Designing a minibinder against a D-alanyl-D-alanine dipeptidase

The target, D-alanyl-D-alanine dipeptidase from Flavobacteriia: MRISFIYKTFFCLLVITQTVAQDFPLGFDSIANYLPNMVIELRYASSDNFIGRTVAGYQNPKKVLTIETLCALQKVQEVLKKKGMTLKLFDGYRPQTAVDDFIRWTQDPNDTLNKARYYPNSNKIELFDLGYIAKRSGHSRGSTLDITLVYSKGPSKGKELDMGSSWDFFGPISWIGTTVITNQQAANRKLLKEIMTSHGFLPYDKEWWHFTLKGEPFPNTYFNF

The starting binder, 83 residues long: DEIKEIVEALIDFFTFAAMITMRMIRAIEEYLKENPGDEDAEELKELLAILKRIFEILLEINKTLRKILRILNGEDDDDDDRR

Folding the sequences together gives this model.
Amino acid sequence: MRISFIYKTFFCLLVITQTVAQDFPLGFDSIANYLPNMVIELRYASSDNFIGRTVAGYQNPKKVLTIETLCALQKVQEVLKKKGMTLKLFDGYRPQTAVDDFIRWTQDPNDTLNKARYYPNSNKIELFDLGYIAKRSGHSRGSTLDITLVYSKGPSKGKELDMGSSWDFFGPISWIGTTVITNQQAANRKLLKEIMTSHGFLPYDKEWWHFTLKGEPFPNTYFNF
Amino acid sequence: DEIKEIVEALIDFFTFAAMITMRMIRAIEEYLKENPGDEDAEELKELLAILKRIFEILLEINKTLRKILRILNGEDDDDDDRR
């Protein structure tokens, strides 16, 4: 090792200072620090979501997860890389402010801008009762994520795998147990589910994209940072 | 009460250590990416392997400490997260 004691000391102090200066709680970290090649598309920070506008709390979203979640995702990414794929994130940490905005949205019957795309077969209040929208979300605990797979090699490079329904399509076609998708779509969903569950994630039966880390570090805390 | 506070303080310590370790890993990875012909590259790759193992151990310690804290709070083990 040719790094002098002074450089080693300065390096350690720099890392400590950056960690202390972070603007999110201890135990969270930036996704980019762990997963620099993960594709991130936070649609709640845009109009391309079931609300149809930027959601409250997403004007300056923090791209963070708990460090235990990030570590597990690194292992998932290593396996996917060998298969010519990568993860794409639609949502990670979701502040309670955003969850409250979902609830307020359900109370306005005239606000149905994106119904045809995201919930054509349900009214807004049914989304709450059916379990698609809740007063407290696992995403606010920092160990829940909405994801899909993207090809990283071959003629389909850069394209999402065909899952049979889009992210946040609220309906039975999005259920893990659905029988109304093609064999290829079912195989793609099975691949995502098996790779996630083999690395410590639990699926949600109504949303093929939704996973929560088993044994999450903050199981009873709903953050709002 | 004192035991819970000690366990919580240990969790914070190992969390901070794990975060420091990963940021060191990231910084070394960026250095090697930007300096592919560096004469210390093999030594830095060996250091990365050690740091990555340390990071995993720190998270394993915290997983155990969090389980202990749940027991001290009168909660079941991590199998209850399926409720």
């Amino acid at each position: 090792m040719r790094i002098s004691f002074i450089y080693k000391t300065f390096f350690c102090l720099l890392v400590i200072t950056q960690t202390v200066a972070q603007d999110f709680p201890l135990g969270f970290d930036s996704i980019a620090n762990y997963l620099p090649n993960m594709v991130i598309e936070l649609r709640y920070a845009s109009s391309d979501n079931f609300i149809g506008r930027t959601v409250a709390g997403y004007q300056n979203p923090k791209k963070v997860l708990t460090i235990e979640t990030l570590c597990a995702l690194q292992k998932v990414q290593e396996v996917l890389k060998k298969k010519g794929m990568t993860l794409k994130l639609f949502d990670g940490y979701r502040p309670q402010t955003a969850v409250d905005d979902f609830i307020r949205w359900t109370q306005d019957p005239n606000d149905t801008l994106n119904k045809a795309r995201y919930y054509p077969n349900s009214n807004k209040i049914e989304l709450f009762d059916l379990g698609y929208i809740a007063k407290r979300s696992g995403h606010s605990r920092g160990s829940t994520l909405d994801i899909t797979l993207v090809y990283s090699k071959g003629p389909s490079k850069g394209k999402e795998l065909d899952m049979g329904s889009s992210w946040d399509f609220f309906g039975p076609i999005s259920w893990i147990g659905t029988t109304v998708i093609t064999n290829q779509q079912a195989a793609n969903r099975k691949l995502l589910k098996e790779i996630m569950t083999s690395h410590g994630f639990l699926p949600y039966d109504k949303e093929w994209w939704h996973f929560t880390l088993k044994g999450e570090p903050f199981p009873n805390t709903y953050f709002n940072f | 009460d004192e035991i819970k506070e000690i366990v919580e303080a240990l969790i914070d310590f190992f969390t901070f250590a794990a975060m420091i370790t990963m940021r060191m890993i990231r910084a070394i990875e960026e250095y090697l990416k930007e300096n592919p012909g560096d004469e210390d590259a093999e030594e830095l790759k060996e250091l990365l392997a050690i740091l990555k193992r340390i990071f995993e151990i720190l998270l394993e310690i915290n997983k155990t400490l969090r389980k202990i804290l749940r027991i001290l709070n009168g909660e079941d083990d991590d199998d209850d997260d399926r409720r």

The site combines a largely hydrophobic stretch of the target (F11, V15, I16, T19, V20, L26) with a patch around its Y34, I67 and C71. Binder helix 1 lies along the stretch and reaches the patch, where F55 and L59 of helix 2 join it. Binder R23 and R66 form salt bridges with target D29 and E68, respectively.

All structures and binding effects here are computed; none is measured experimentally. Each round mutates the template, the best binder so far. Residues belong to the binder unless identified as the target's.

1. What do I20D and M22I, both in helix 1, do? Prediction: a large loss of binding. I20 rests against target V15, I16 and T19, whereas D20 only grazes target I16, and the binder shifts. Position 22 keeps its contact with target Y34, so the likelier cause is a charge placed against a nonpolar surface.

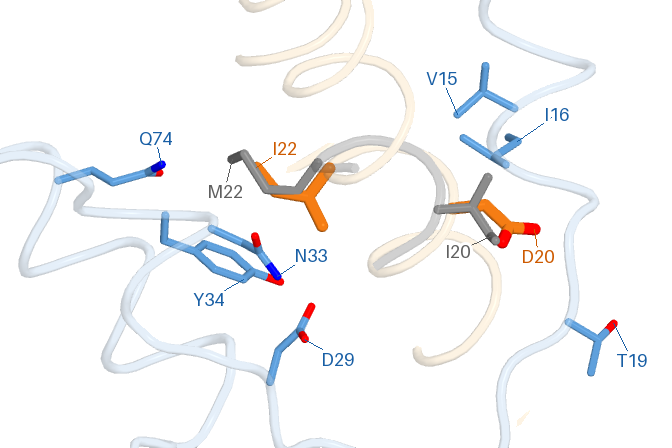
M22I and I20D near target V15, I16, T19 and Y34, with old side chains gray, new ones orange and target residues blue. Each close-up shows one of several predicted models, with close polar atoms joined by dashes; only those that persist from model to model count as bonds in the text.

2. What follows from R23T in helix 1 and R66V in helix 2? Prediction: the variant binds far more weakly. It cannot be placed reliably on the target. Neither replacement can reproduce the arginines' salt bridges to target D29 and E68, a plausible cause, though their effects cannot be separated.

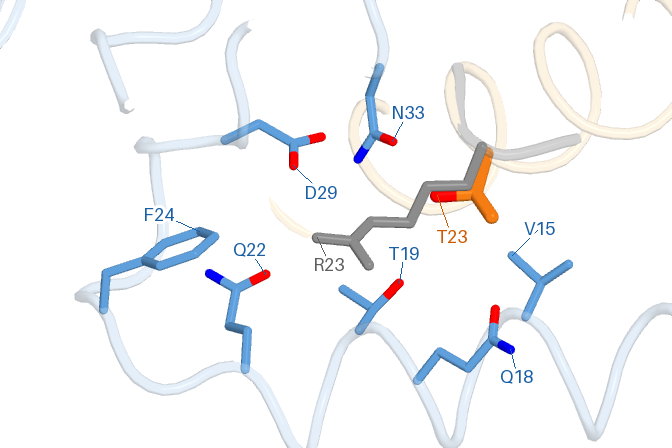
R23T overlaid on the template's pose, near target T19, Q22 and D29.

3. How does the binder respond to F16E in helix 1 and R53E in helix 2? Prediction: binding is about the same, and the template stays. E16 keeps target L26 but gives up the ring's contacts with target I16, T19 and V20. The binder shifts and M24 reaches target T9 and C12, perhaps compensating. Position 53 has no consistent partner.

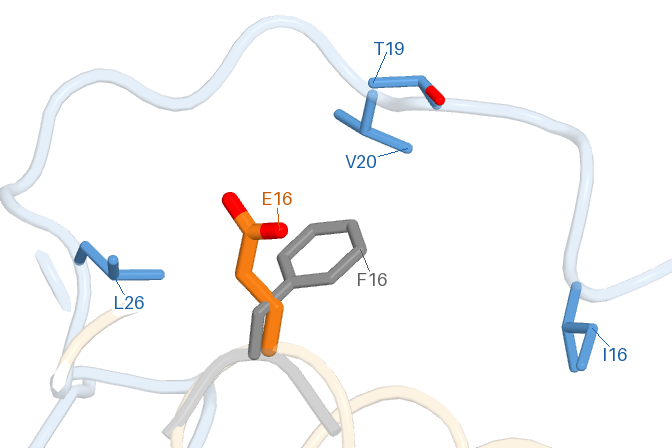
F16E beside target I16, T19, V20 and L26.

4. What about M19A in helix 1 with D81P in the tail? Prediction: much worse binding. M19 fits against target T19, D29 and I67, while alanine only brushes the surface. P81 meets target L202, but the binder moves and R23 loses its salt bridge to target D29, which may explain the cost.

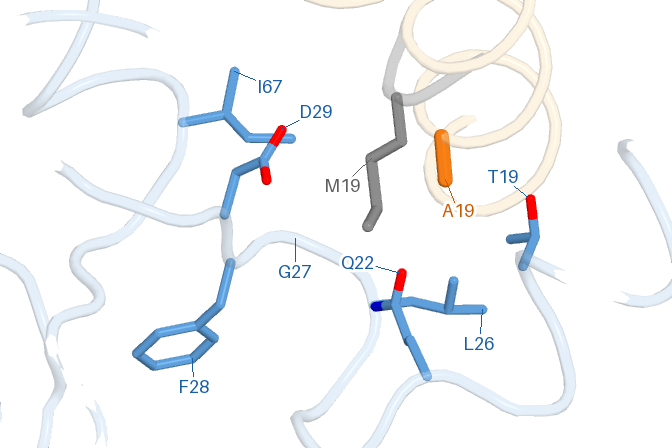
M19A among target T19, L26, D29 and I67.

5. How do R66I in helix 2 and R82L in the tail fare? Prediction: they sharply diminish binding. No dependable arrangement emerges. Removing R82 should ease repulsion from target K214, so suspicion falls on losing R66, with its salt bridge to target E68 and hydrogen bond to the backbone of target P217.

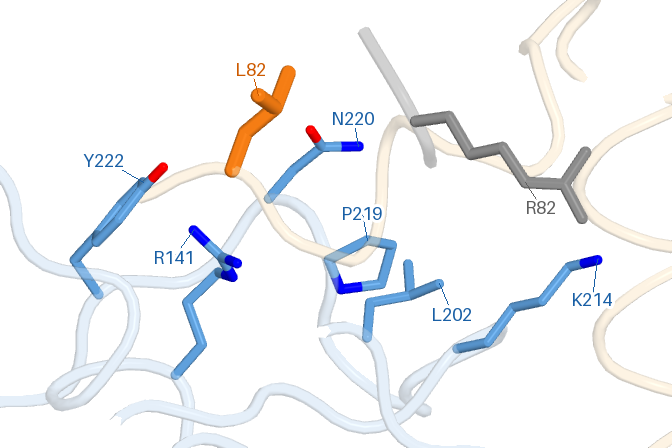
R82L overlaid on the template's pose, near target R141, L202 and K214.

6. What is the effect of A17L in helix 1 and E75D in the tail? Prediction: the pair is unfavorable. Position 17 makes no lasting contact either way, and shortening E75 removes only a glancing touch on target N220. The contacts do not explain this loss.

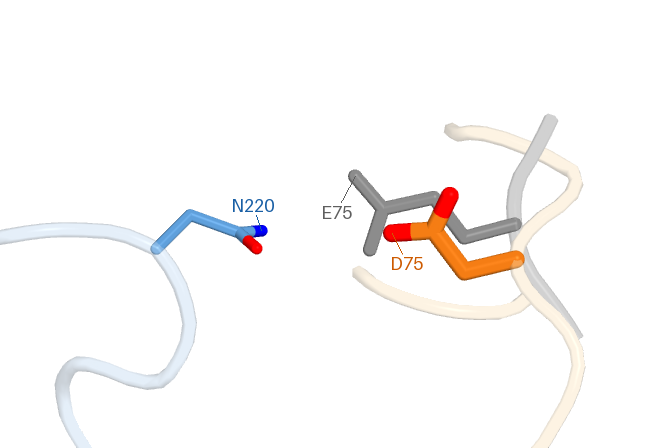
E75D beside target N220.

7. What happens with D12S and M24V in helix 1? Prediction: essentially unchanged binding, so neither is kept. S12 largely withdraws from target L26, but V24 still meets target F11 and V15, and E56 gains a salt bridge to target K75. A smaller hydrophobic residue seems adequate at 24.

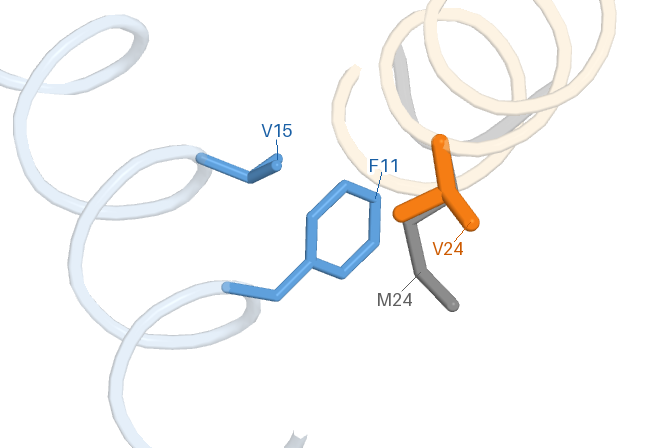
M24V beside target F11 and V15.

8. What do R23L in helix 1 and F55L in helix 2 bring? Prediction: far weaker binding. The binder's placement becomes uncertain. Leucine cannot replace R23's charge pairing with target D29, and it offers less surface than F55 to target Y34 and C71. Either change could be responsible.

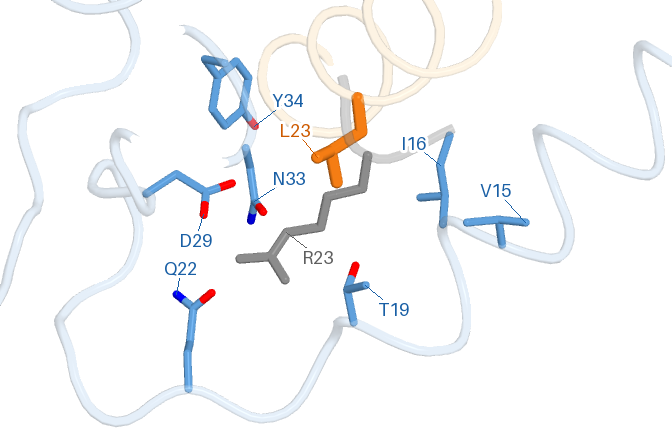
R23L near target T19, Q22 and D29.

9. How do I20A in helix 1 and D80Y in the tail affect binding? Prediction: the variant binds better and becomes the template. A20 keeps target I16 while releasing target V15 and T19. The binder shifts, bringing M24 against target I16, and A27 and I28 against target C12. Position 80 has no consistent partner, so a reasonable inference is that the smaller residue at 20 lets the helix settle differently.

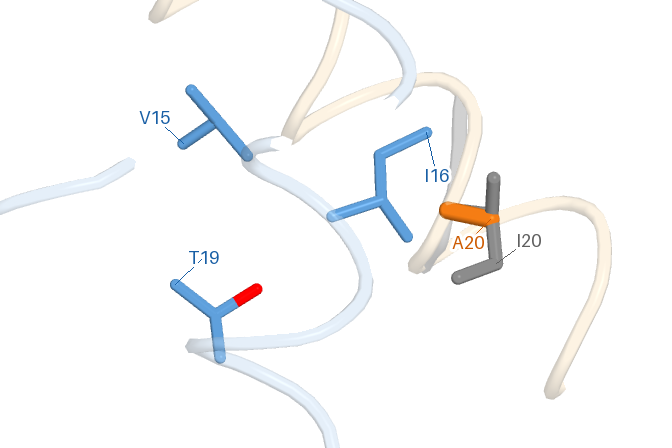
I20A beside target V15, I16 and T19.

10. What does M19A do on this template, paired with L59V in helix 2? Prediction: tighter binding, and both mutations carry forward. A19 only skims target D29 and I67, which methionine pressed against. V59 keeps target E68 and C71 but releases target I67, now contacted by F55, while A27 gains target V15. The contrast with round 4 suggests that M19A's effect depends on the surrounding mutations.

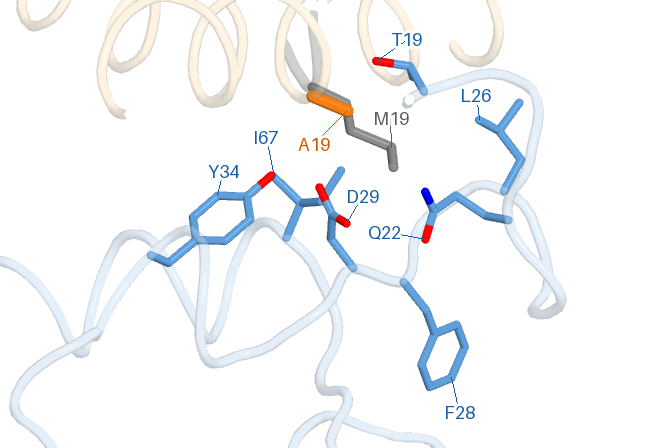
M19A among target T19, D29, Y34 and I67.

11. What comes of A20I in helix 1 with R82Y in the tail? Prediction: a loss. Y82 gains contacts with target L202 and T212, and I20 regains target V15 and T19. However, M24 leaves target L13 and I16, and A27 leaves target C12. Bulk at 20 appears to undo the fit farther along the helix.

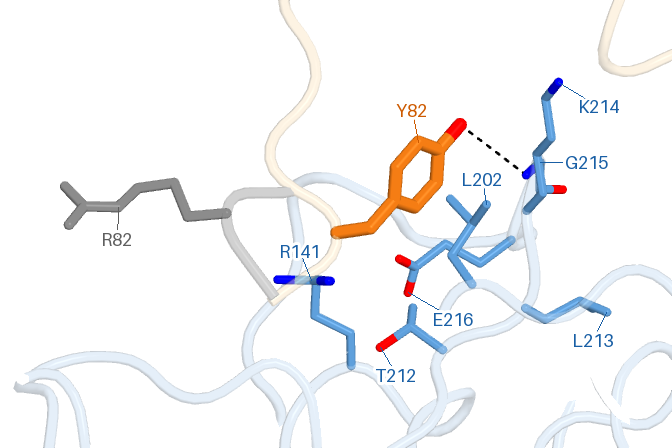
R82Y near target L202, T212 and K214, with the old binder overlaid on the new pose.

12. Do T15S in helix 1 and K63F in helix 2 alter binding? Prediction: no appreciable change, and the template stands. S15 still touches target L26, and F63 lies against target E68 as lysine did. Neither contact seems to require the original side chain.

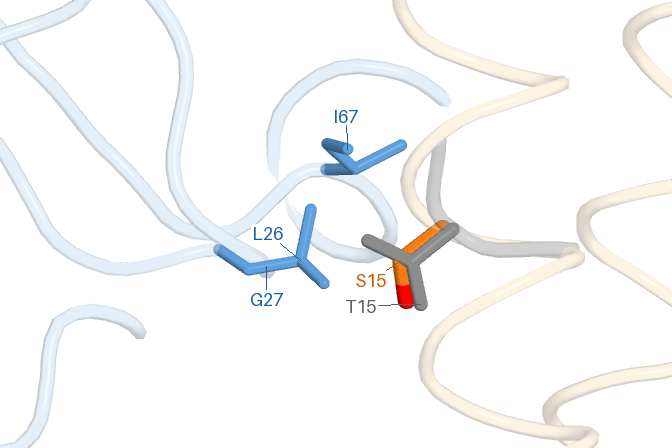
T15S near target L26, G27 and I67.

13. How do A19E and M24I in helix 1 compare with the template? Prediction: they diminish binding. I24 preserves the contacts with target L13 and I16. E19 reaches farther than alanine and hydrogen-bonds to the backbone of target G27, but it sits close to target D29. Repulsion between the carboxylates probably outweighs the new bond.

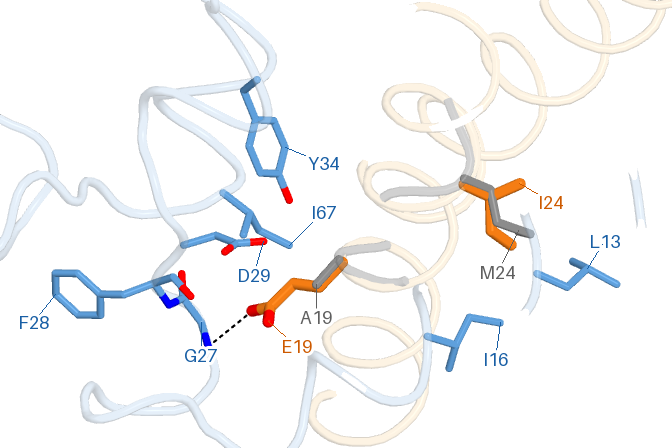
A19E and M24I with target L13, I16, G27 and D29.

14. What results from M22Q in helix 1 and V59L in helix 2? Prediction: weaker binding. Q22 stays against target Y34 and adds a hydrogen bond to the backbone of target N33. L59 trades target E68 for I67, and binder L47 loses target T9. A more polar residue against the aromatic ring, or extra bulk at 59, could be the cause.

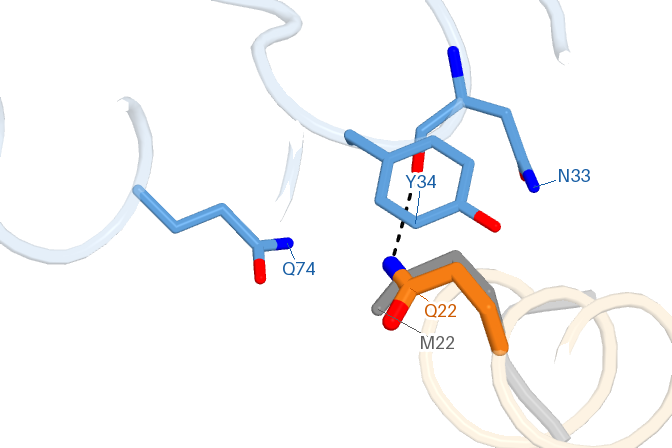
M22Q near target N33, Y34 and Q74.

15. What if M24Q in helix 1 accompanies K63F in helix 2? Prediction: binding stays roughly level, and neither is adopted. Q24 retains target I16 but loses target L13, and F16 and A20 also shed contacts. F63 keeps target E68 and adds target L213 and G215, possibly offsetting those losses.

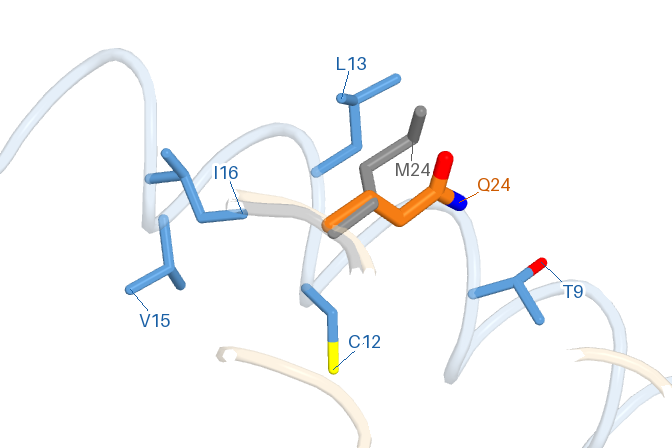
M24Q near target C12, L13 and I16.

16. Where do A20N and A27L in helix 1 lead? Prediction: a neutral result, leaving the template in place. N20 still meets target I16, so a modest uncharged polar residue seems tolerable. L27 adds target I16 to its contacts with target C12 and V15, while F16 and I28 lose packing, perhaps an even trade.

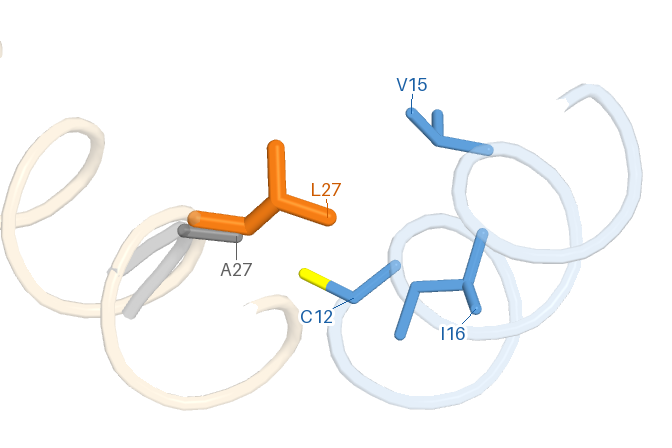
A27L beside target C12, V15 and I16.

17. What do M22E in helix 1 and D40E in the connecting loop do? Prediction: they are strongly unfavorable. No trustworthy placement remains. In the template, M22 lies against target Y34, and D40 forms salt bridges with target R2 and K8 and hydrogen bonds with target S4 and the F5 backbone. A charge at 22 may spoil the packing, or a longer side chain at 40 may disrupt that network.

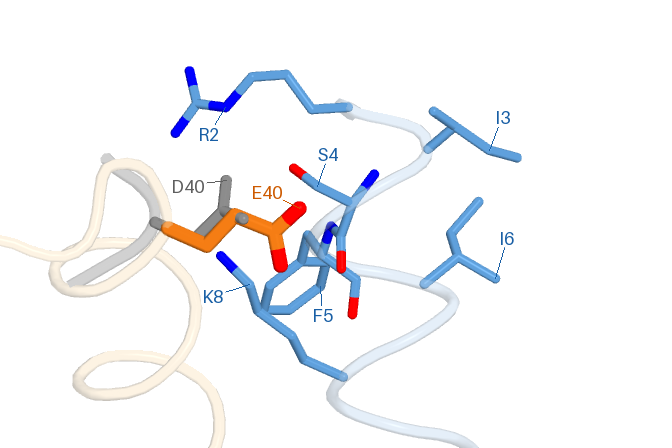
D40E overlaid on the template's pose, near target R2, S4, F5 and K8.

18. How does F16E in helix 1 combine with V59L in helix 2? Prediction: the variant binds much more weakly. Position 16 trades target T19 and V20 for L26, position 59 trades target E68 for I67, and binder R23 loses its salt bridge to target D29. F16E is tolerated in round 3, so the different template or the accompanying V59L probably matters.

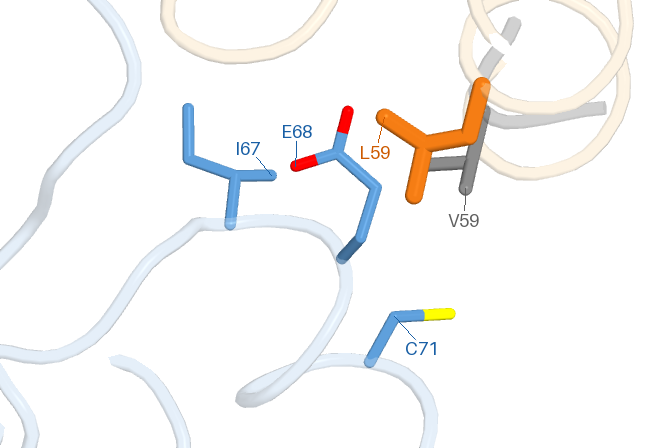
V59L beside target I67, E68 and C71.

The best design is the template from round 10, which carries M19A, I20A, L59V and D80Y and is predicted to bind better than the start, with a confidently modelled interface.

Its sequence: DEIKEIVEALIDFFTFAAAATMRMIRAIEEYLKENPGDEDAEELKELLAILKRIFEILVEINKTLRKILRILNGEDDDDYDRR

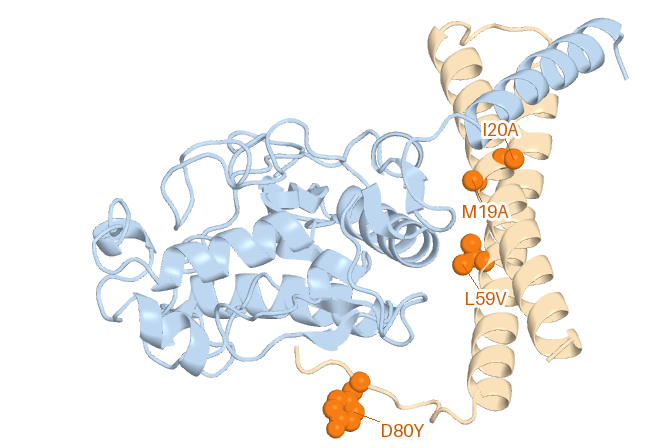
The final complex, with the target pale blue, the binder pale orange and side chains that differ from the start as orange spheres.

What does this target want from a binder? The predictions favor a mostly hydrophobic face on helix 1, with F16, A20, M24, A27 and I28 following the target helix from C12 to V20. On the other patch, M22 and F55 cover target Y34, and F55 and V59 cover target C71. Small residues at 19, 20 and 59 are favored in combination, although no mutation is tested alone. Positions 12, 15, 24, 27 and 63 appear more forgiving.

Around this core, the predictions favor complementary charges: R23 for target D29, R66 for target E68, and D40 for target R2 and K8. Every variant that replaces one of these shows a large predicted loss, always alongside a second mutation.

The same results argue against acidic residues at 19, 20 and 22, and against restoring isoleucine at 20 or leucine at 59. Added hydrogen bonds accompany predicted losses in rounds 11, 13 and 14, so judge each new contact by what happens to the rest of the interface.